# Side-chain substitutions in a minibinder against PhoB

The target is the bacterial phosphate regulon transcriptional regulatory protein PhoB.

Target sequence: MSRILIIEDEIGIAQMISVQLRMFGFDVEIATDGKSGLEIKDLESVDAIILDWMLPDIEGPKLIPRLRDRTQAPILMLTARSEIMDKLVGFESGADDYLTKPFDMMELIARIKALLRRVGKSTDGSQEKKISFRGLIMDLETRRVTIDDVEVELTPTEFKILEILMRKPGIVFSRNDLIDLVMGYEYEGYGRTLDSHIARLRSKIEIDPKNPEYIVTVFGVGYKLGK

Starting binder sequence: MTKREEPAVKLVKGVFFGKEEYPSFILPKVRIKRAYKMYLKIANKFPDEEFEELYKELEFAIELLEKAGYFKAITLEEIEEVLKELQ

Predicted complex (target, then binder):
Amino acid sequence: MSRILIIEDEIGIAQMISVQLRMFGFDVEIATDGKSGLEIKDLESVDAIILDWMLPDIEGPKLIPRLRDRTQAPILMLTARSEIMDKLVGFESGADDYLTKPFDMMELIARIKALLRRVGKSTDGSQEKKISFRGLIMDLETRRVTIDDVEVELTPTEFKILEILMRKPGIVFSRNDLIDLVMGYEYEGYGRTLDSHIARLRSKIEIDPKNPEYIVTVFGVGYKLGK
Amino acid sequence: MTKREEPAVKLVKGVFFGKEEYPSFILPKVRIKRAYKMYLKIANKFPDEEFEELYKELEFAIELLEKAGYFKAITLEEIEEVLKELQ
Repeated sequence: MSRILIIEDEIGIAQMISVQLRMFGFDVEIATDGKSGLEIKDLESVDAIILDWMLPDIEGPKLIPRLRDRTQAPILMLTARSEIMDKLVGFESGADDYLTKPFDMMELIARIKALLRRVGKSTDGSQEKKISFRGLIMDLETRRVTIDDVEVELTPTEFKILEILMRKPGIVFSRNDLIDLVMGYEYEGYGRTLDSHIARLRSKIEIDPKNPEYIVTVFGVGYKLGK
Repeated sequence: MTKREEPAVKLVKGVFFGKEEYPSFILPKVRIKRAYKMYLKIANKFPDEEFEELYKELEFAIELLEKAGYFKAITLEEIEEVLKELQ
């Protein structure tokens, strides 16, 4: 049974999300601020996090790095529409997906299910436990990634993108193909979210993200591993 | 009304919420009908005791959200009116 953490200071919203998620067979815990969210028992075992942008003690985007230190769980950010426009222009938060308020609970549940599939089993290629390309190594069993023998922590979405590319080095994946393979659903405006994940992935594995050697853009088409 | 139909209507209300200071939005009838059918199907699969507990929590959450100024975009009466078309 998947365990979902809700970090939301408005208890009525948190309770409504909790009830509806439990109707779908999830276990749910609620934290009403960033500090209590970080102090949840066995945070490393949480399967997904629903994180509100506005919390009483910290803005949600600033909490994400600290959550990433403790857990591999995908993060769904909840935000007001006007705050998205203001924040996205000046700051990329690193959440795995975003949902604007007011939102449809069915849409929230669909996004949570898609995020959980993103970190699901690596089917097929079970004979292949590690993938390597130059100095980049992915261990698919332990979900560890190293570049030139230095461990790199990737978000669930970044890991999935890298896995797809590294299974077929040199093959160009269109942006739409990557969105379908990574996100698991069609979403208006999702192409910009993909580009944000690519940029963050590059910042973690490229010597110079502005001149990438691993995650290469094929202008007008998509992305590939290497050239 | 069966013992799970009224709760399913309330679950649909929990799907759609907003505050007065947010821009108004129009909830399409098709989304209301889909949500109801899905929640009725899910609710009917729960054991009675387990569902009763969840339903109490749902009612509490609705009460909290109403006190906080949510659910201004649609009322239970409007949801029920739309659902009469499923007949």

All structures and binding outcomes described here are computational predictions, and none comes from an experiment.

## The first and third binder helices

The first design introduces p.Pro7Phe into the binder's first helix, where proline makes no stable contact with the target. It is a far better predicted binder than the starting sequence and becomes the current lead. Phe7 rests against target Met23, which binder Phe51 no longer touches. The ring probably covers this hydrophobic side chain well, and removing proline may also steady the helix.

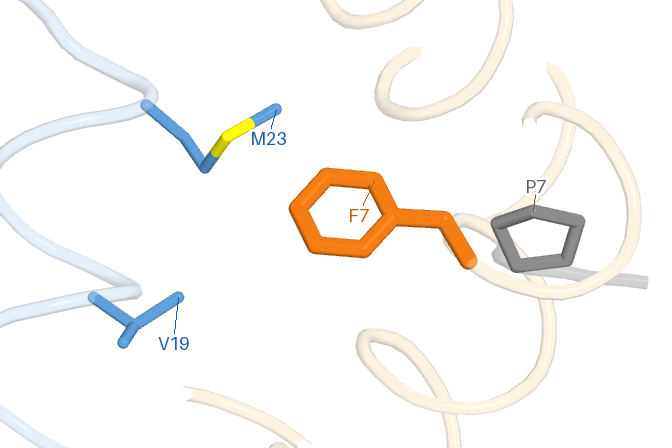
The p.Pro7Phe site beside target Val19 and Met23, with the old side chain gray, the new one orange and target residues blue. The close-ups each come from a single predicted structure, whose polar contacts are dashed; a bond that most other predictions lack is treated as absent in the text.

In the third helix, p.Ala61Lys replaces an alanine lying against target Gln15 and Met16. The result is a far poorer predicted binder than the current lead. No reliable bound arrangement emerges, which suggests that a long, charged side chain cannot be accommodated here.

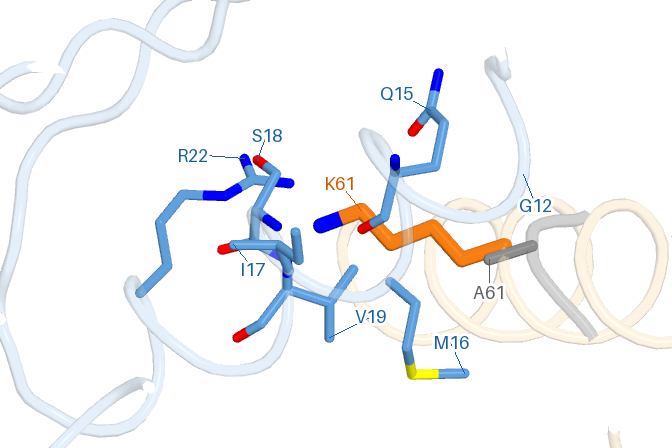
The p.Ala61Lys variant laid onto the earlier pose, near target Gln15, Met16 and Val19.

The substitution p.Leu11Tyr alters a first-helix residue that touches target Met23 and hydrogen-bonds through its backbone to target Gln20. This design is also a much poorer predicted binder. Its placement on the target is uncertain, but tyrosine may be too bulky for the space leucine fills.

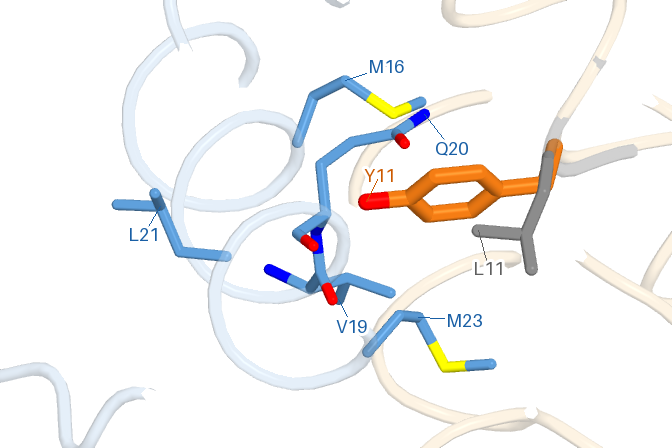
The p.Leu11Tyr variant laid onto the earlier pose, near target Gln20 and Met23.

With p.Ala61Leu, the alanine facing target Gln15 and Met16 gives way to a larger hydrophobic residue. A far poorer predicted binder results. Leu61 keeps both partners, but the binder shifts, and its Leu58, Leu64 and Leu65 lose target Val19, Gly12 and Ile13, respectively. Taken with the lysine result, this points to size as the likely constraint at position 61.

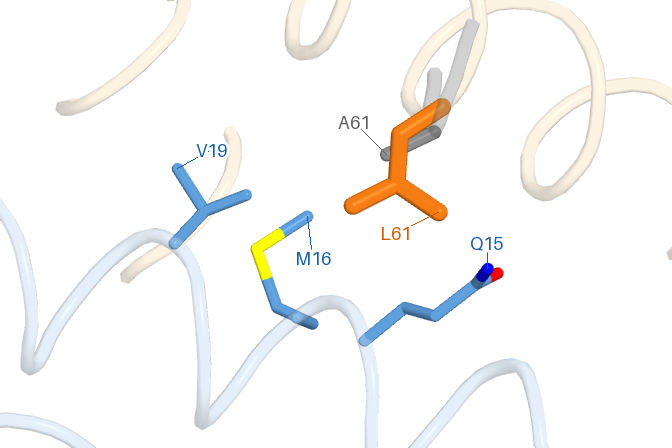
The p.Ala61Leu site with target Gln15, Met16 and Val19, the old binder laid onto the new pose.

## The binder loops and neighboring helices

The design p.Leu54Gln + p.Tyr70Ala changes a third-helix leucine touching target Arg22 and a loop tyrosine that contacts target Ile13 and hydrogen-bonds to target Glu10. It is a far poorer predicted binder than the current lead. Gln54 lies against target Met23, while Ala70 has no lasting contact. Loss of the tyrosine's interactions is a plausible cause, although the two effects cannot be separated.

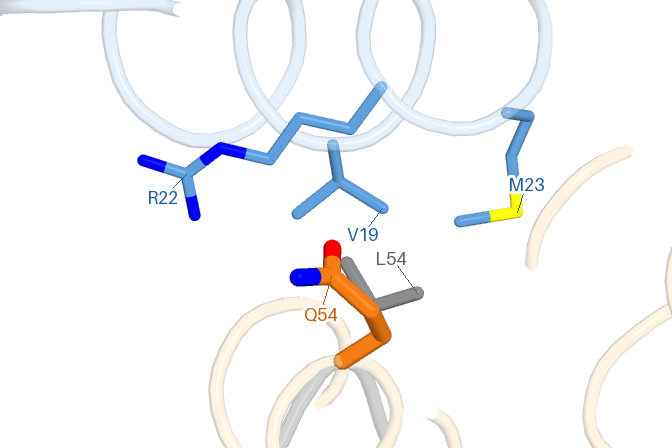
The p.Leu54Gln site with target Val19, Arg22 and Met23.

At the binder's C-terminus, p.Gln87Glu replaces a residue with no persistent target contact. Predicted binding is essentially unchanged, and the substitution is not kept. Glu87 also stays clear of the target, so its charge probably matters little.

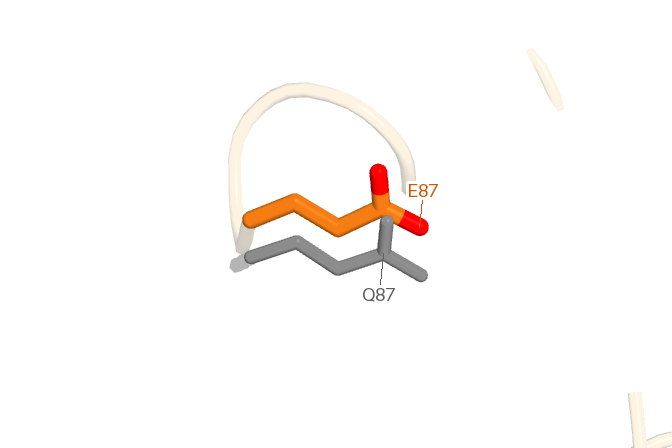
The p.Gln87Glu site, with no target residue near enough to draw.

In p.Tyr39Phe + p.Phe46Ala, the original second-helix tyrosine hydrogen-bonds to target Gln20 and touches target Phe24, while the loop phenylalanine meets target Met23. The pair makes a poorer predicted binder. Phe39 still reaches Phe24 but lacks the hydroxyl for the hydrogen bond, and Ala46 falls short of Met23. Either loss could be responsible.

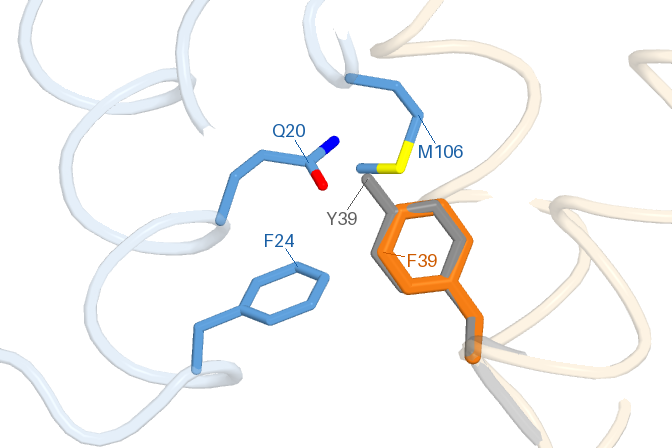
The p.Tyr39Phe site with target Gln20, Phe24 and Met106, the old binder laid onto the new pose.

## Around target Gln15 and Met16

The third-helix substitution p.Phe60Glu removes a ring that has no regular partner on the target. This design is a better predicted binder and becomes the current lead, retaining Phe7. Glu60 only grazes target Gln15, and binder Tyr39 gains contact with target Met106. A polar residue may suit this edge of the interface, though so light a contact explains little.

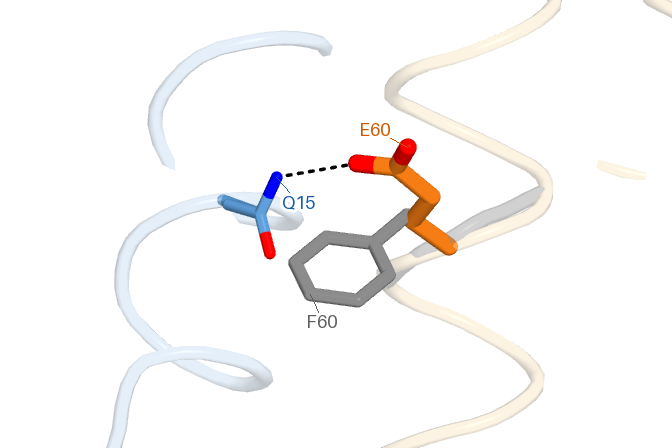
The p.Phe60Glu site with target Gln15, the old binder laid onto the new pose.

Next, p.Gly14Trp + p.Leu65Ser changes a first-helix glycine that brushes target Met16, Gln20 and Met105, and a third-helix leucine covering target Gly12, Ile13 and Met16. The combination is a far poorer predicted binder. Trp14 meets Met16 and Ser65 hydrogen-bonds to the Gly12 backbone, but binder Leu11 loses its backbone bond to Gln20. Crowding by tryptophan and loss of leucine's hydrophobic cover may both contribute.

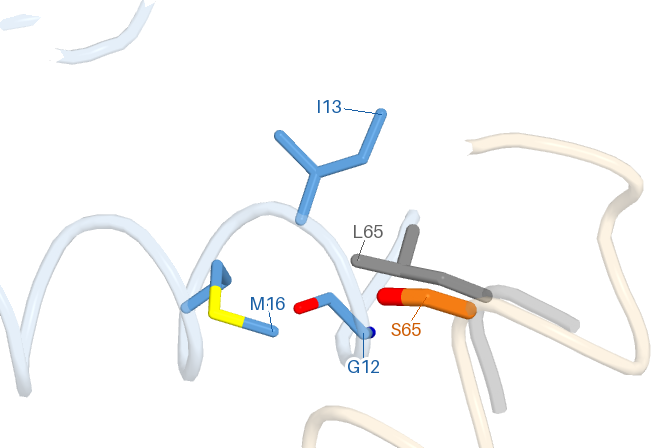
The p.Leu65Ser site with target Gly12, Ile13 and Met16.

The loop substitution p.Phe71Val shortens a residue in only marginal contact with target Met16. It yields a much poorer predicted binder. Val71 has no stable target contact, binder Phe17 loses target Phe103 and Met105, and binder Tyr39 exchanges packing against target Phe24 for Gln20. Binder Tyr22 gains target Pro102. These scattered changes suggest that Phe71 supports the shape of the binding face.

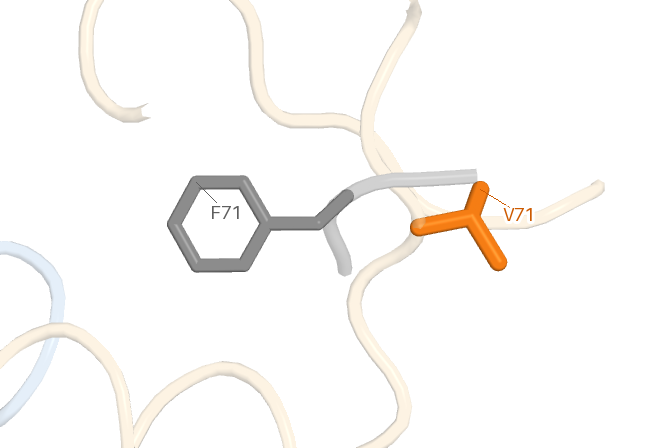
The p.Phe71Val site, the old binder laid onto the new pose, with no target residue near enough to draw.

Within the third helix, p.Leu58Tyr replaces a leucine seated on target Met16 and Val19. The design is neither a better nor a poorer predicted binder, so leucine stays. Tyr58 keeps both contacts and adds a hydrogen bond to target Gln20. Losses elsewhere, including the contact of binder Leu64 with target Ile11, may offset that gain.

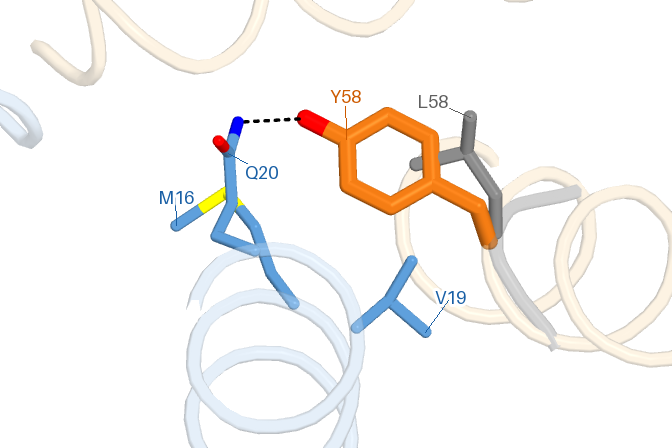
The p.Leu58Tyr site with target Met16, Val19 and Gln20.

## The second and third binder helices

The design p.Ala35Leu + p.Ile42Lys alters two second-helix residues, an alanine without sustained target contact and an isoleucine touching target Met23. It is a better predicted binder, and both substitutions join Phe7 and Glu60 in the current lead. Leu35 reaches target Met106, while Lys42 lies against target Met23 and Phe24, presumably through its hydrocarbon stem. Binder Arg31 gains a salt bridge to target Asp148 and binder Arg34 meets target Ile207, although binder Tyr39 and Tyr70 lose some packing. Broader engagement of the second helix may explain the gain, but neither substitution can be credited alone.

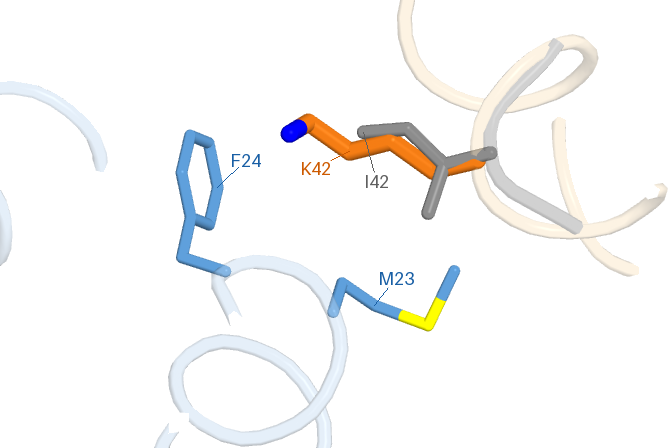
The p.Ile42Lys site with target Met23 and Phe24, the old binder laid onto the new pose.

On this background, p.Leu58His again replaces the leucine over target Met16 and Val19. The outcome is a comparable predicted binder, and the current lead stands. His58 preserves both contacts, as tyrosine did, suggesting that several side-chain shapes can cover this patch.

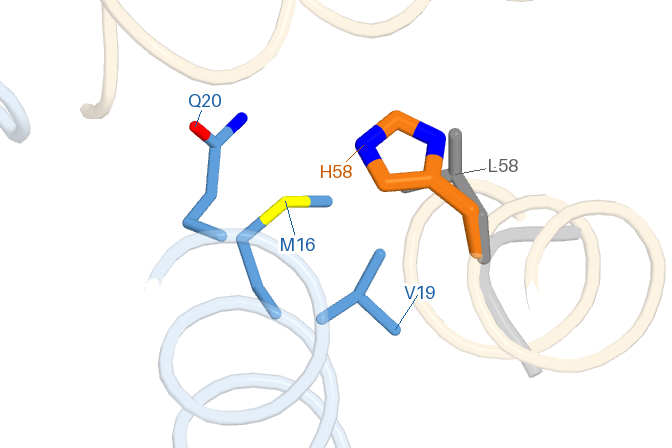
The p.Leu58His site with target Met16, Val19 and Gln20.

In the second helix, p.Arg31His removes an arginine that forms salt bridges with target Asp104 and Asp148 and touches target Ile207. This gives a poorer predicted binder. His31 meets target Tyr187 instead, and binder Val30 and Arg34 lose Ile207. Shorter and mostly uncharged, histidine probably cannot replace arginine between the two acids.

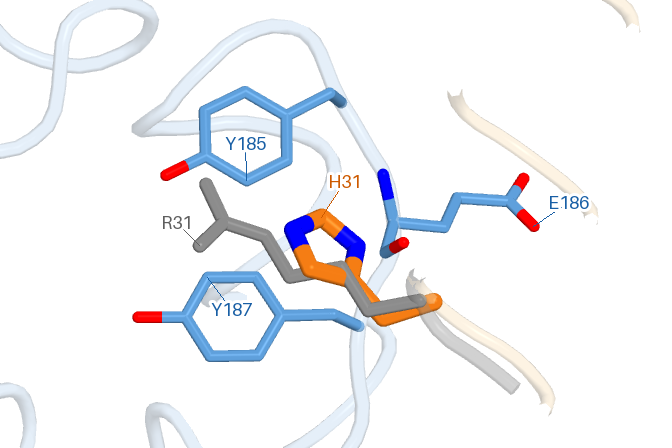
The p.Arg31His site with target Tyr185, Glu186 and Tyr187, the old binder laid onto the new pose.

The pair p.Arg31Met + p.Arg34Glu replaces the same salt-bridging arginine and a neighbor that hydrogen-bonds to the backbone of target Ile147 and touches target Ile207. It too is a poorer predicted binder than the current lead. Neither new residue holds a target contact, and binder Met38 loses target Met106. The result is consistent with a preference for positive charge beside this acidic patch, though it does not isolate position 34.

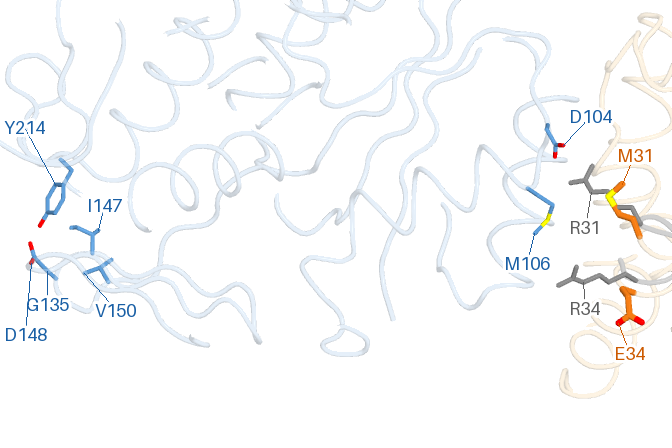
The p.Arg31Met + p.Arg34Glu sites with target residues including Asp104, Ile147 and Asp148.

Nearby, p.Val30Lys changes a valine resting on target Ile207 and Asp208. Predicted binding stays about level, and valine is retained. Lys30 keeps the Ile207 contact but forms no salt bridge with Asp208, so its charge appears to add little.

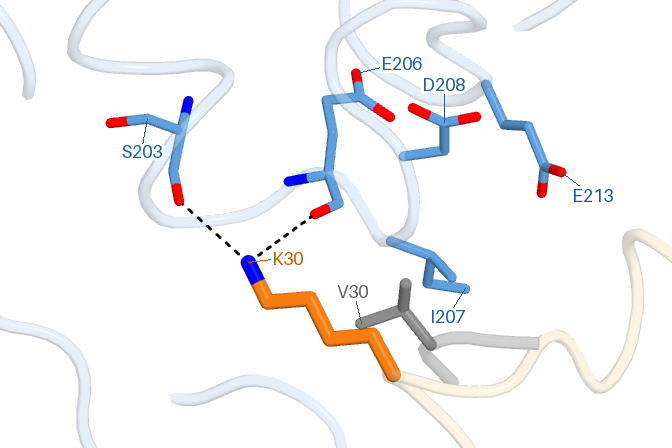
The p.Val30Lys site with target residues including Ile207, Asp208 and Glu213.

With p.Val30Glu, the same valine beside target Ile207 and Asp208 becomes acidic. The design is a similar predicted binder to the current lead and is not carried forward. Glu30 likewise touches Ile207. Tolerance of both charges suggests that this position is peripheral.

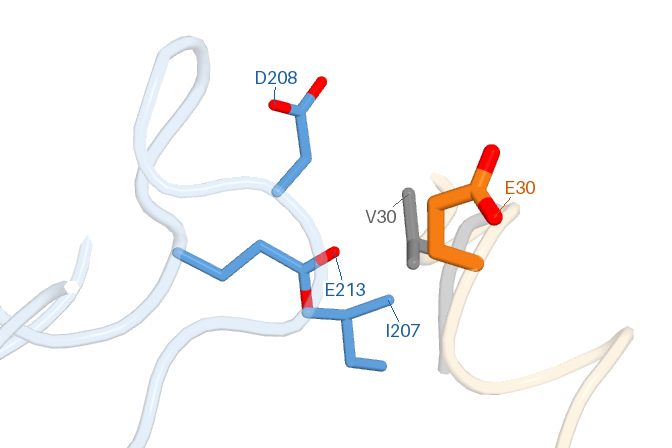
The p.Val30Glu site with target Ile207, Asp208 and Glu213.

## The interface as a whole

The best design carries p.Pro7Phe + p.Ala35Leu + p.Ile42Lys + p.Phe60Glu. It is a far better predicted binder than the starting sequence, and its interface is modelled with confidence.

Best binder sequence: MTKREEFAVKLVKGVFFGKEEYPSFILPKVRIKRLYKMYLKKANKFPDEEFEELYKELEEAIELLEKAGYFKAITLEEIEEVLKELQ

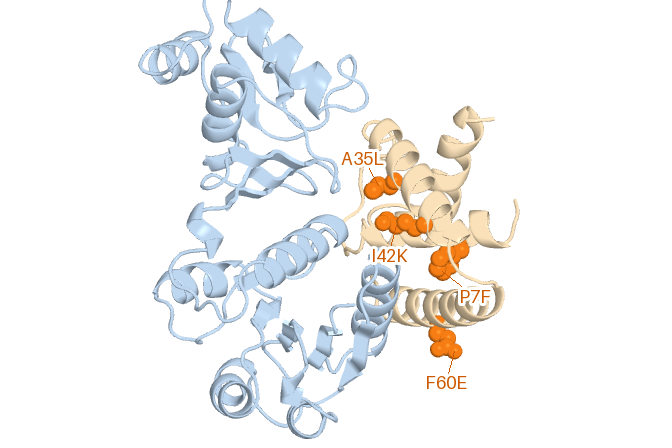
The whole final complex, with the target pale blue, the binder pale orange and side chains that differ from the start as orange spheres.

The predictions favor hydrophobic cover along the target helix running from Ile11 to Phe24. Binder Phe7, which brings the largest gain, joins Leu11 and Phe46 around target Met23, while binder Leu58, Ala61 and Leu65 surround target Met16. Binder Leu35 and Lys42 are favored as a pair, covering target Met106, Met23 and Phe24.

Among polar groups, the predictions favor binder Arg31 facing target Asp104 and Asp148, and glutamate over phenylalanine at binder position 60. The hydrogen bonds of binder Arg34, Tyr39 and Tyr70 appear worth keeping, although the evidence for these residues, as for Phe46 and Leu65, comes only from paired substitutions. Binder positions 30, 58 and 87 tolerate the alternatives tried.

Predicted binding is best preserved by avoiding larger residues at binder position 61, tyrosine at 11, and tryptophan at 14 combined with serine at 65. The predictions also disfavor replacing binder Phe71 with valine, even though its ring scarcely reaches the target.